User: The target is a transcriptional regulator from Natrialbaceae, possibly a single domain of it.

Target sequence: MDVAILEVVGPPLGLELNRGAIARNIDYSPDYVGRRTDLLVSCGLLHIDEDGGPYYSITDTGEKVLNRDISPDDLEALGPDSE

Starting minibinder, 94 residues: SELARLADKAIKAVKKDKSQNDILDVLIKFLKVLERVRRRVTAGEASSYIKKMKRVEKLAKKKNPKKYKQVIKAAKQLIKVLKKVKKEAEARHN

What is the site like?

Reply: It centres on a target loop running from P11 to N18, which includes the hydrophobic L13, L15 and L17, and a helix carrying A21, R24 and N25. The target's V8 and Y55 lie alongside. The binder meets this surface with its helices 2 and 4. Every structure here, and every gain, loss or lack of change, is computed rather than measured.

User: Which direction does binding move with E to R at binder position 35?

Reply: Nowhere; the prediction stays about flat. E35, in helix 2, has no stable contact with the target, and the longer arginine only grazes the target's P11 and P12, which offer it no charged partner. The starting design remains the running best.

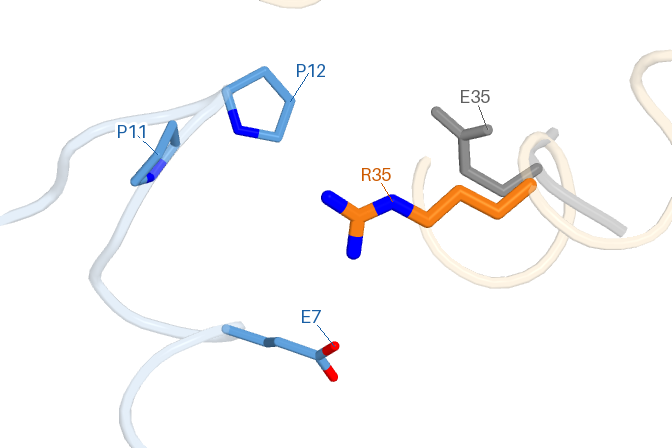
E to R at position 35 near target E7, P11 and P12, with the old side chain gray, the new one orange and target residues blue. Only one of the repeated predictions is pictured each time, with dashes for its possible hydrogen bonds; the discussion ignores those that don't recur across predictions.

User: Briefly: K to Y at position 69 plus Q to Y at position 70, and binding?

Reply: The pair is predicted to impair it. In helix 4, K69 only brushes target E16, while Q70 rests against that residue and hydrogen bonds to its backbone. The mutant cannot be placed reliably on the target. Two bulky rings may fit poorly beside this loop, but neither can be blamed alone. Both are dropped.

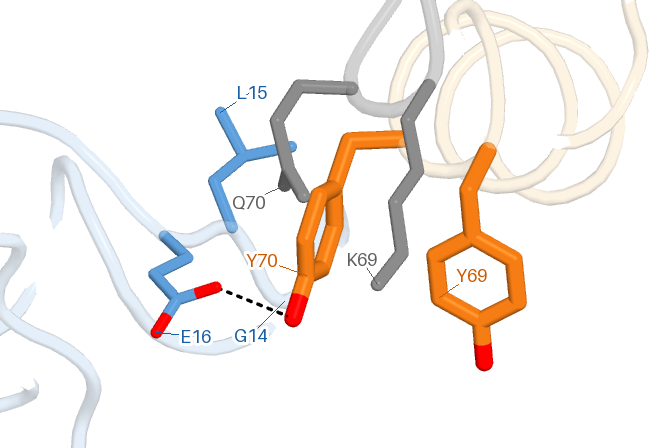
K to Y at position 69 and Q to Y at position 70, with target G14, L15 and E16.

User: With K to M at position 32 and Q to E at position 70, is binding tightened or loosened?

Reply: Loosened, by the look of the prediction. K32 in helix 2 hydrogen bonds to the backbone of target N25, as Q70 does to that of target E16. Neither methionine nor charged glutamate can donate a side-chain hydrogen bond, and target E16 might repel the new acid. These are inferences, since the mutant's position on the target is uncertain. Neither mutation is kept.

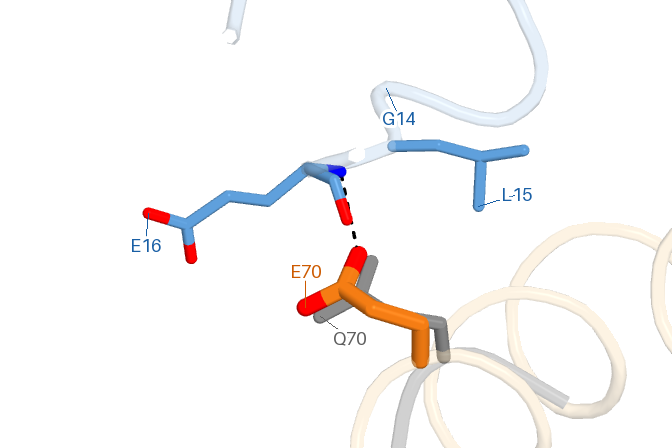
Q to E at position 70, with target G14, L15 and E16.

User: Does N to Q at position 21 improve binding?

Reply: No, it is predicted to be roughly neutral. N21 in helix 2 hydrogen bonds to target N18 and leans on target A21. Glutamine, one carbon longer, bonds to the backbones of target E16 and N18 and lies against L17, N18, A21 and Y55. The binder's L24 also settles against target L15 and L17, and its I28 against L17. The contacts do not explain why this brings no benefit. The starting design stays.

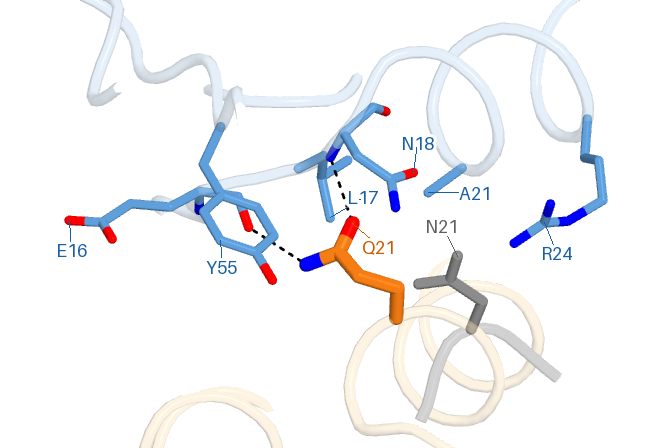
N to Q at position 21, with target E16, L17, N18, A21, R24 and Y55.

User: Which way does binding move with L to F at position 24?

Reply: Downward, as modelled. L24 in helix 2 lightly touches target L15 and L17, and with phenylalanine no dependable bound arrangement emerges. The ring is still hydrophobic, so its size or shape may be the trouble. Leucine is retained.

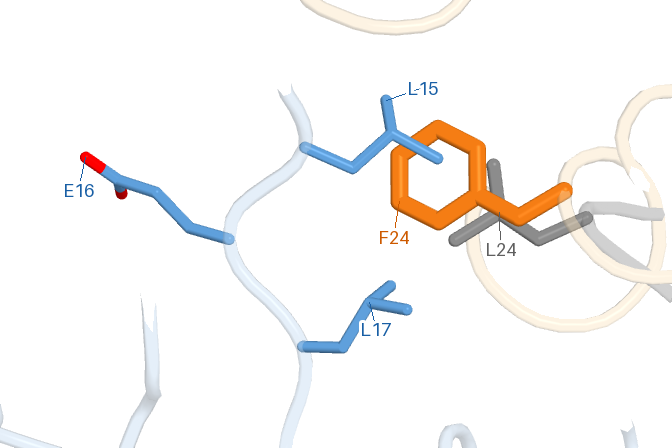
L to F at position 24, with target L15, E16 and L17.

User: In short, what do K to L at position 32 and K to Y at position 73 do to binding?

Reply: They are expected to impair it. Both lysines hydrogen bond to the target's backbone, K32 at N25 and K73 at G14, and K73, in helix 4, also lies along target G14 and L15. The mutant has no trustworthy placement. Losing these flexible donors is a plausible cause, though their effects cannot be separated. Both lysines stay.

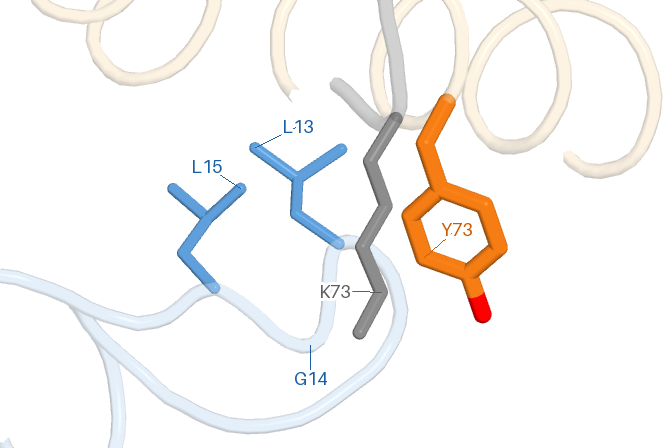
K to Y at position 73, with target L13, G14 and L15.

User: With N to R at position 21 and Q to E at position 77, is binding tighter or looser?

Reply: Looser, going by the prediction. The binder's N21 meets target N18 and A21, and Q77 in helix 4 sits against target L13. Each mutation puts a charge beside a partly nonpolar surface, which may be costly, but the new contacts are too uncertain to say. The pair is discarded.

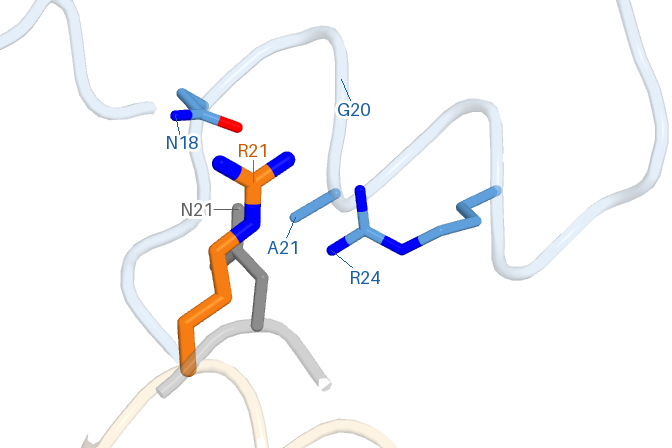
N to R at position 21, with target N18, G20, A21 and R24.

User: Does Q to R at position 70, on its own, improve binding?

Reply: No, it makes predicted binding worse. Arginine could in principle pair with target E16, yet no convincing complex results. Mutants with an aromatic, an acidic and a basic residue here have all lost ground, although only this one isolates the position. That suggests glutamine's fit and its bond to the E16 backbone matter more than charge. Q70 stays.

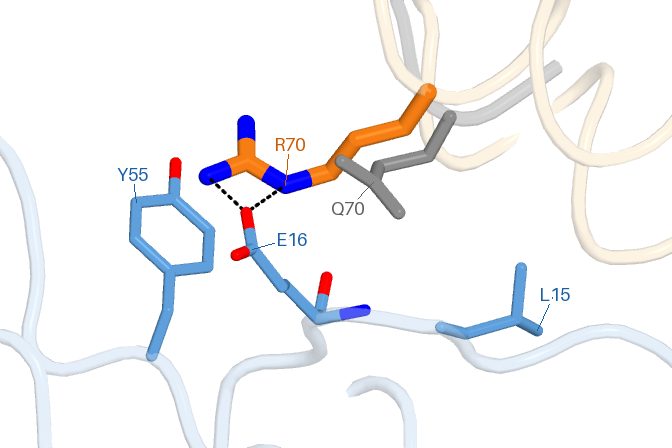
Q to R at position 70, with target L15, E16 and Y55.

User: Which direction does binding take with I to T at position 28?

Reply: Downward, in the computation. I28 in helix 2 presses against target L15 and N25, whereas the threonine mutant finds no clear seat. Threonine is branched like isoleucine but carries a hydroxyl, which probably suits the neighbouring leucine poorly. It is not kept.

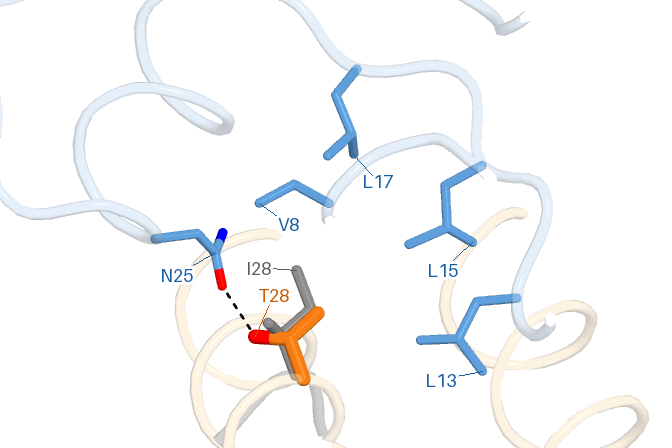
I to T at position 28, with target V8, L13, L15, L17 and N25.

User: Briefly: L to K at position 24, and binding?

Reply: It is predicted to impair it. Leucine's light contact with target L15 and L17 gives way to an unresolved interface. A charge is presumably unwelcome beside those leucines, and since phenylalanine also fares badly, shape seems to count too. The running best is still the starting design.

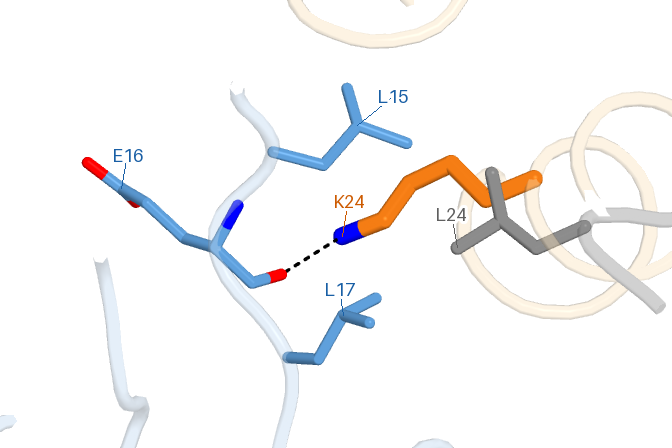
L to K at position 24, with target L15, E16 and L17.

User: With D to A at position 25, is binding tightened or loosened?

Reply: Tightened, by the look of the model. D25 in helix 2 lies against target R24, forms a salt bridge with it and hydrogen bonds to target N25. Alanine keeps only the packing with R24, and the binder's I28 loses contact with target L15, so the contacts do not explain the gain. Perhaps alanine helps because it favors a helix and avoids the cost of stripping water from a charge. This mutant becomes the running best.

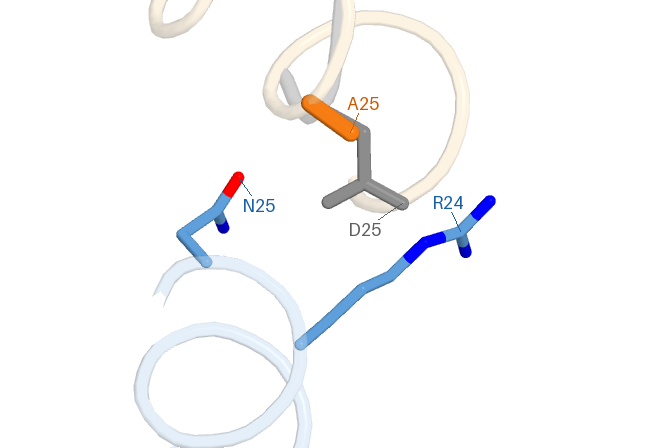
D to A at position 25, with target R24 and N25.

User: On that background, does N to Q at position 21 improve binding?

Reply: Yes, it is predicted to. Here the binder's N21 touches only target A21. Glutamine hydrogen bonds to the backbones of target E16 and N18 and nestles against L17, N18 and Y55. The binder's L24 gains target L15 and L17, and its A25 gains target A21, while in helix 4, K73 loses its packing with target G14 and L15, and Q77 with L13. The same mutation is neutral alongside D25, so it may help now because asparagine has no hydrogen bond left to give up. Q21 is carried forward.

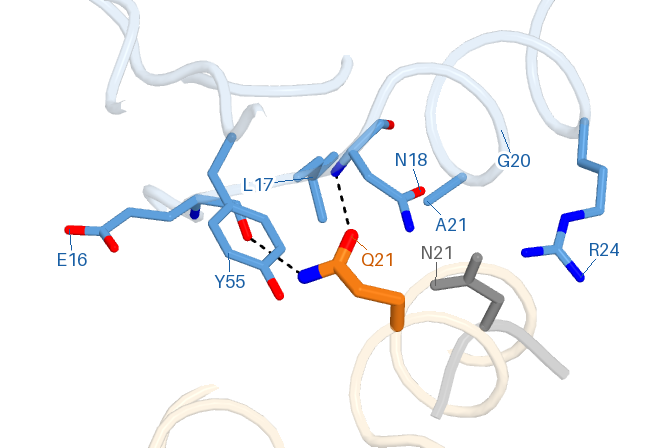
N to Q at position 21, with target E16, L17, N18, G20, A21, R24 and Y55.

User: Which way does binding go with L to I at position 24?

Reply: Downward, according to the prediction. Leucine spans target L15 and L17, but isoleucine reaches only L15. The binder's Q21 also loses target L17 and its bonds to the E16 and N18 backbones. A different hydrogen bond from Q21 to target N18 does not compensate, nor do new contacts from K73 to target G14 and from Q77 to target P12. With phenylalanine and lysine also worse, leucine's particular shape appears to matter, and it stays.

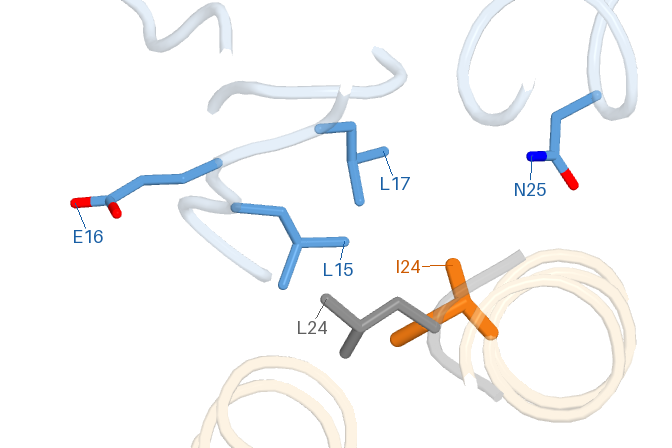
L to I at position 24, with target L15, E16, L17 and N25.

User: Briefly: E to R at position 35 on the current running best, and binding?

Reply: It improves it, as computed. Glutamate again has no lasting contact and arginine just skims target P11 and P12, so the contacts leave the gain unexplained. The target is acidic overall and may favor a more positive binder, though that does not account for the earlier neutral result. R35 joins A25 and Q21 in the running best.

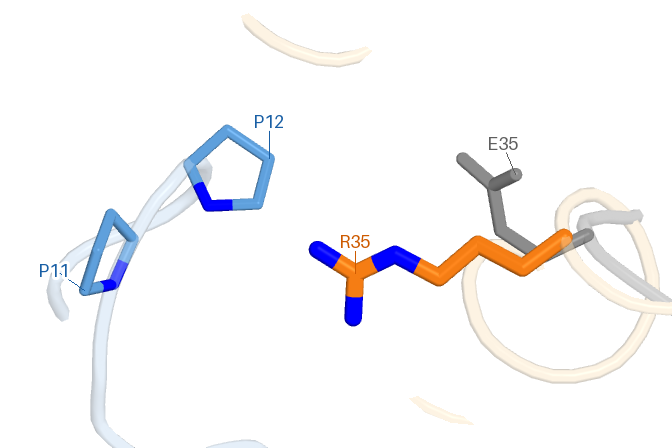
E to R at position 35, with target P11 and P12.

User: With V to P at position 26 and I to P at position 28, is binding tightened or loosened?

Reply: Tightened, the prediction suggests. Both sit in helix 2, where position 26 has no consistent target contact before or after. In the running best, I28 touches target V8, L15, L17 and N25, and proline keeps all but L17. The binder's L24 loses target L15, and K32 and K73 lose their bonds to the target backbone. The gain is not evident from these contacts, especially as proline usually disrupts helices. Unlike threonine, it keeps the side chain at 28 nonpolar, and it might reshape the helix usefully. Neither mutation can take the credit alone, and both are carried forward.

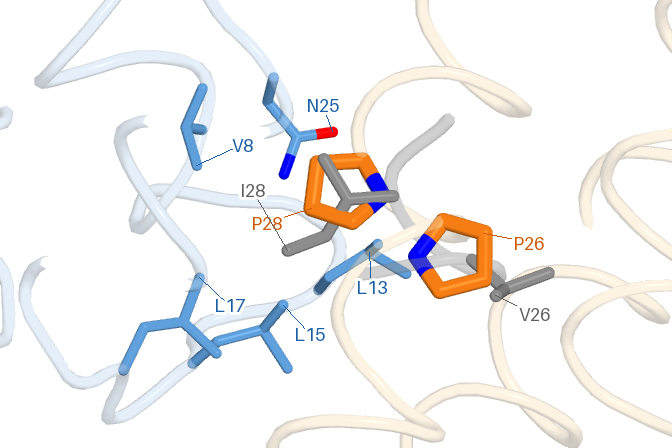
V to P at position 26 and I to P at position 28, with target V8, L13, L15, L17 and N25.

User: Does Q to W at position 21 improve binding?

Reply: No, it makes predicted binding far worse. Tryptophan covers target L17, N18, A21 and Y55, and its backbone hydrogen bonds to target R24, but glutamine's bonds to the E16 and N18 backbones vanish. The binder's A25 loses target A21, and P28 trades target L15 for L13, although L24 regains L15 and K73 its bond to G14. The large ring probably shifts the interface while failing to replace the amide's hydrogen bonds. Q21 stays.

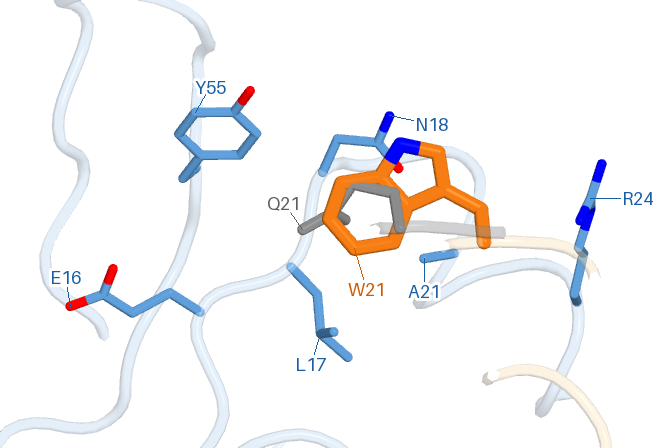
Q to W at position 21, with target E16, L17, N18, A21, R24 and Y55.

User: Which design is best overall?

Reply: The one combining N to Q at position 21, D to A at position 25, V to P at position 26, I to P at position 28 and E to R at position 35. It is predicted to bind far better than the start, and its interface is modelled with confidence.

Its sequence: SELARLADKAIKAVKKDKSQQDILAPLPKFLKVLRRVRRRVTAGEASSYIKKMKRVEKLAKKKNPKKYKQVIKAAKQLIKVLKKVKKEAEARHN

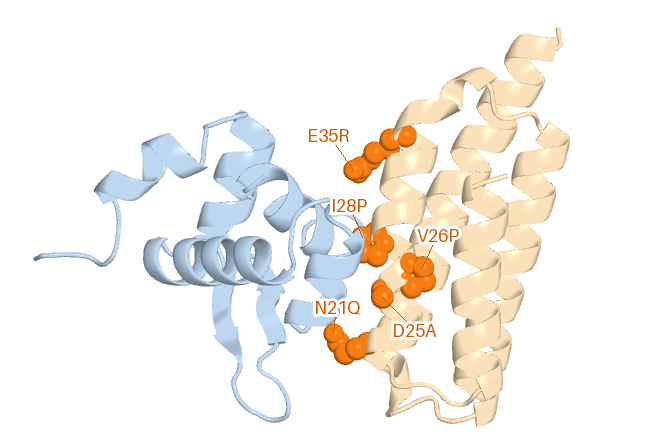
The whole final complex, with the target pale blue, the binder pale orange and side chains that differ from the start as orange spheres.

User: What does this target want from a binder?

Reply: The predictions favor neutral amides that hydrogen bond to the backbone of its loop: Q21 to target E16 and N18, and Q70 to E16. Around them they favor nonpolar side chains, with L24 against target L17, a small A25 against target A21 and R24, and P28, tested only alongside P26, against target V8, L15 and N25. The binder's L31, Q77 and L78 cover target L13, and D22 forms a salt bridge with target R24, though none of these is tested alone.

They disfavor tryptophan at 21, threonine at 28, arginine at 70, and phenylalanine, lysine or isoleucine at 24. Replacements at 32, 69, 73 and 77 lose ground in pairs, so their separate roles are uncertain. The predictions also favor revisiting neutral mutations, since Q21 and R35 help only once other positions have changed.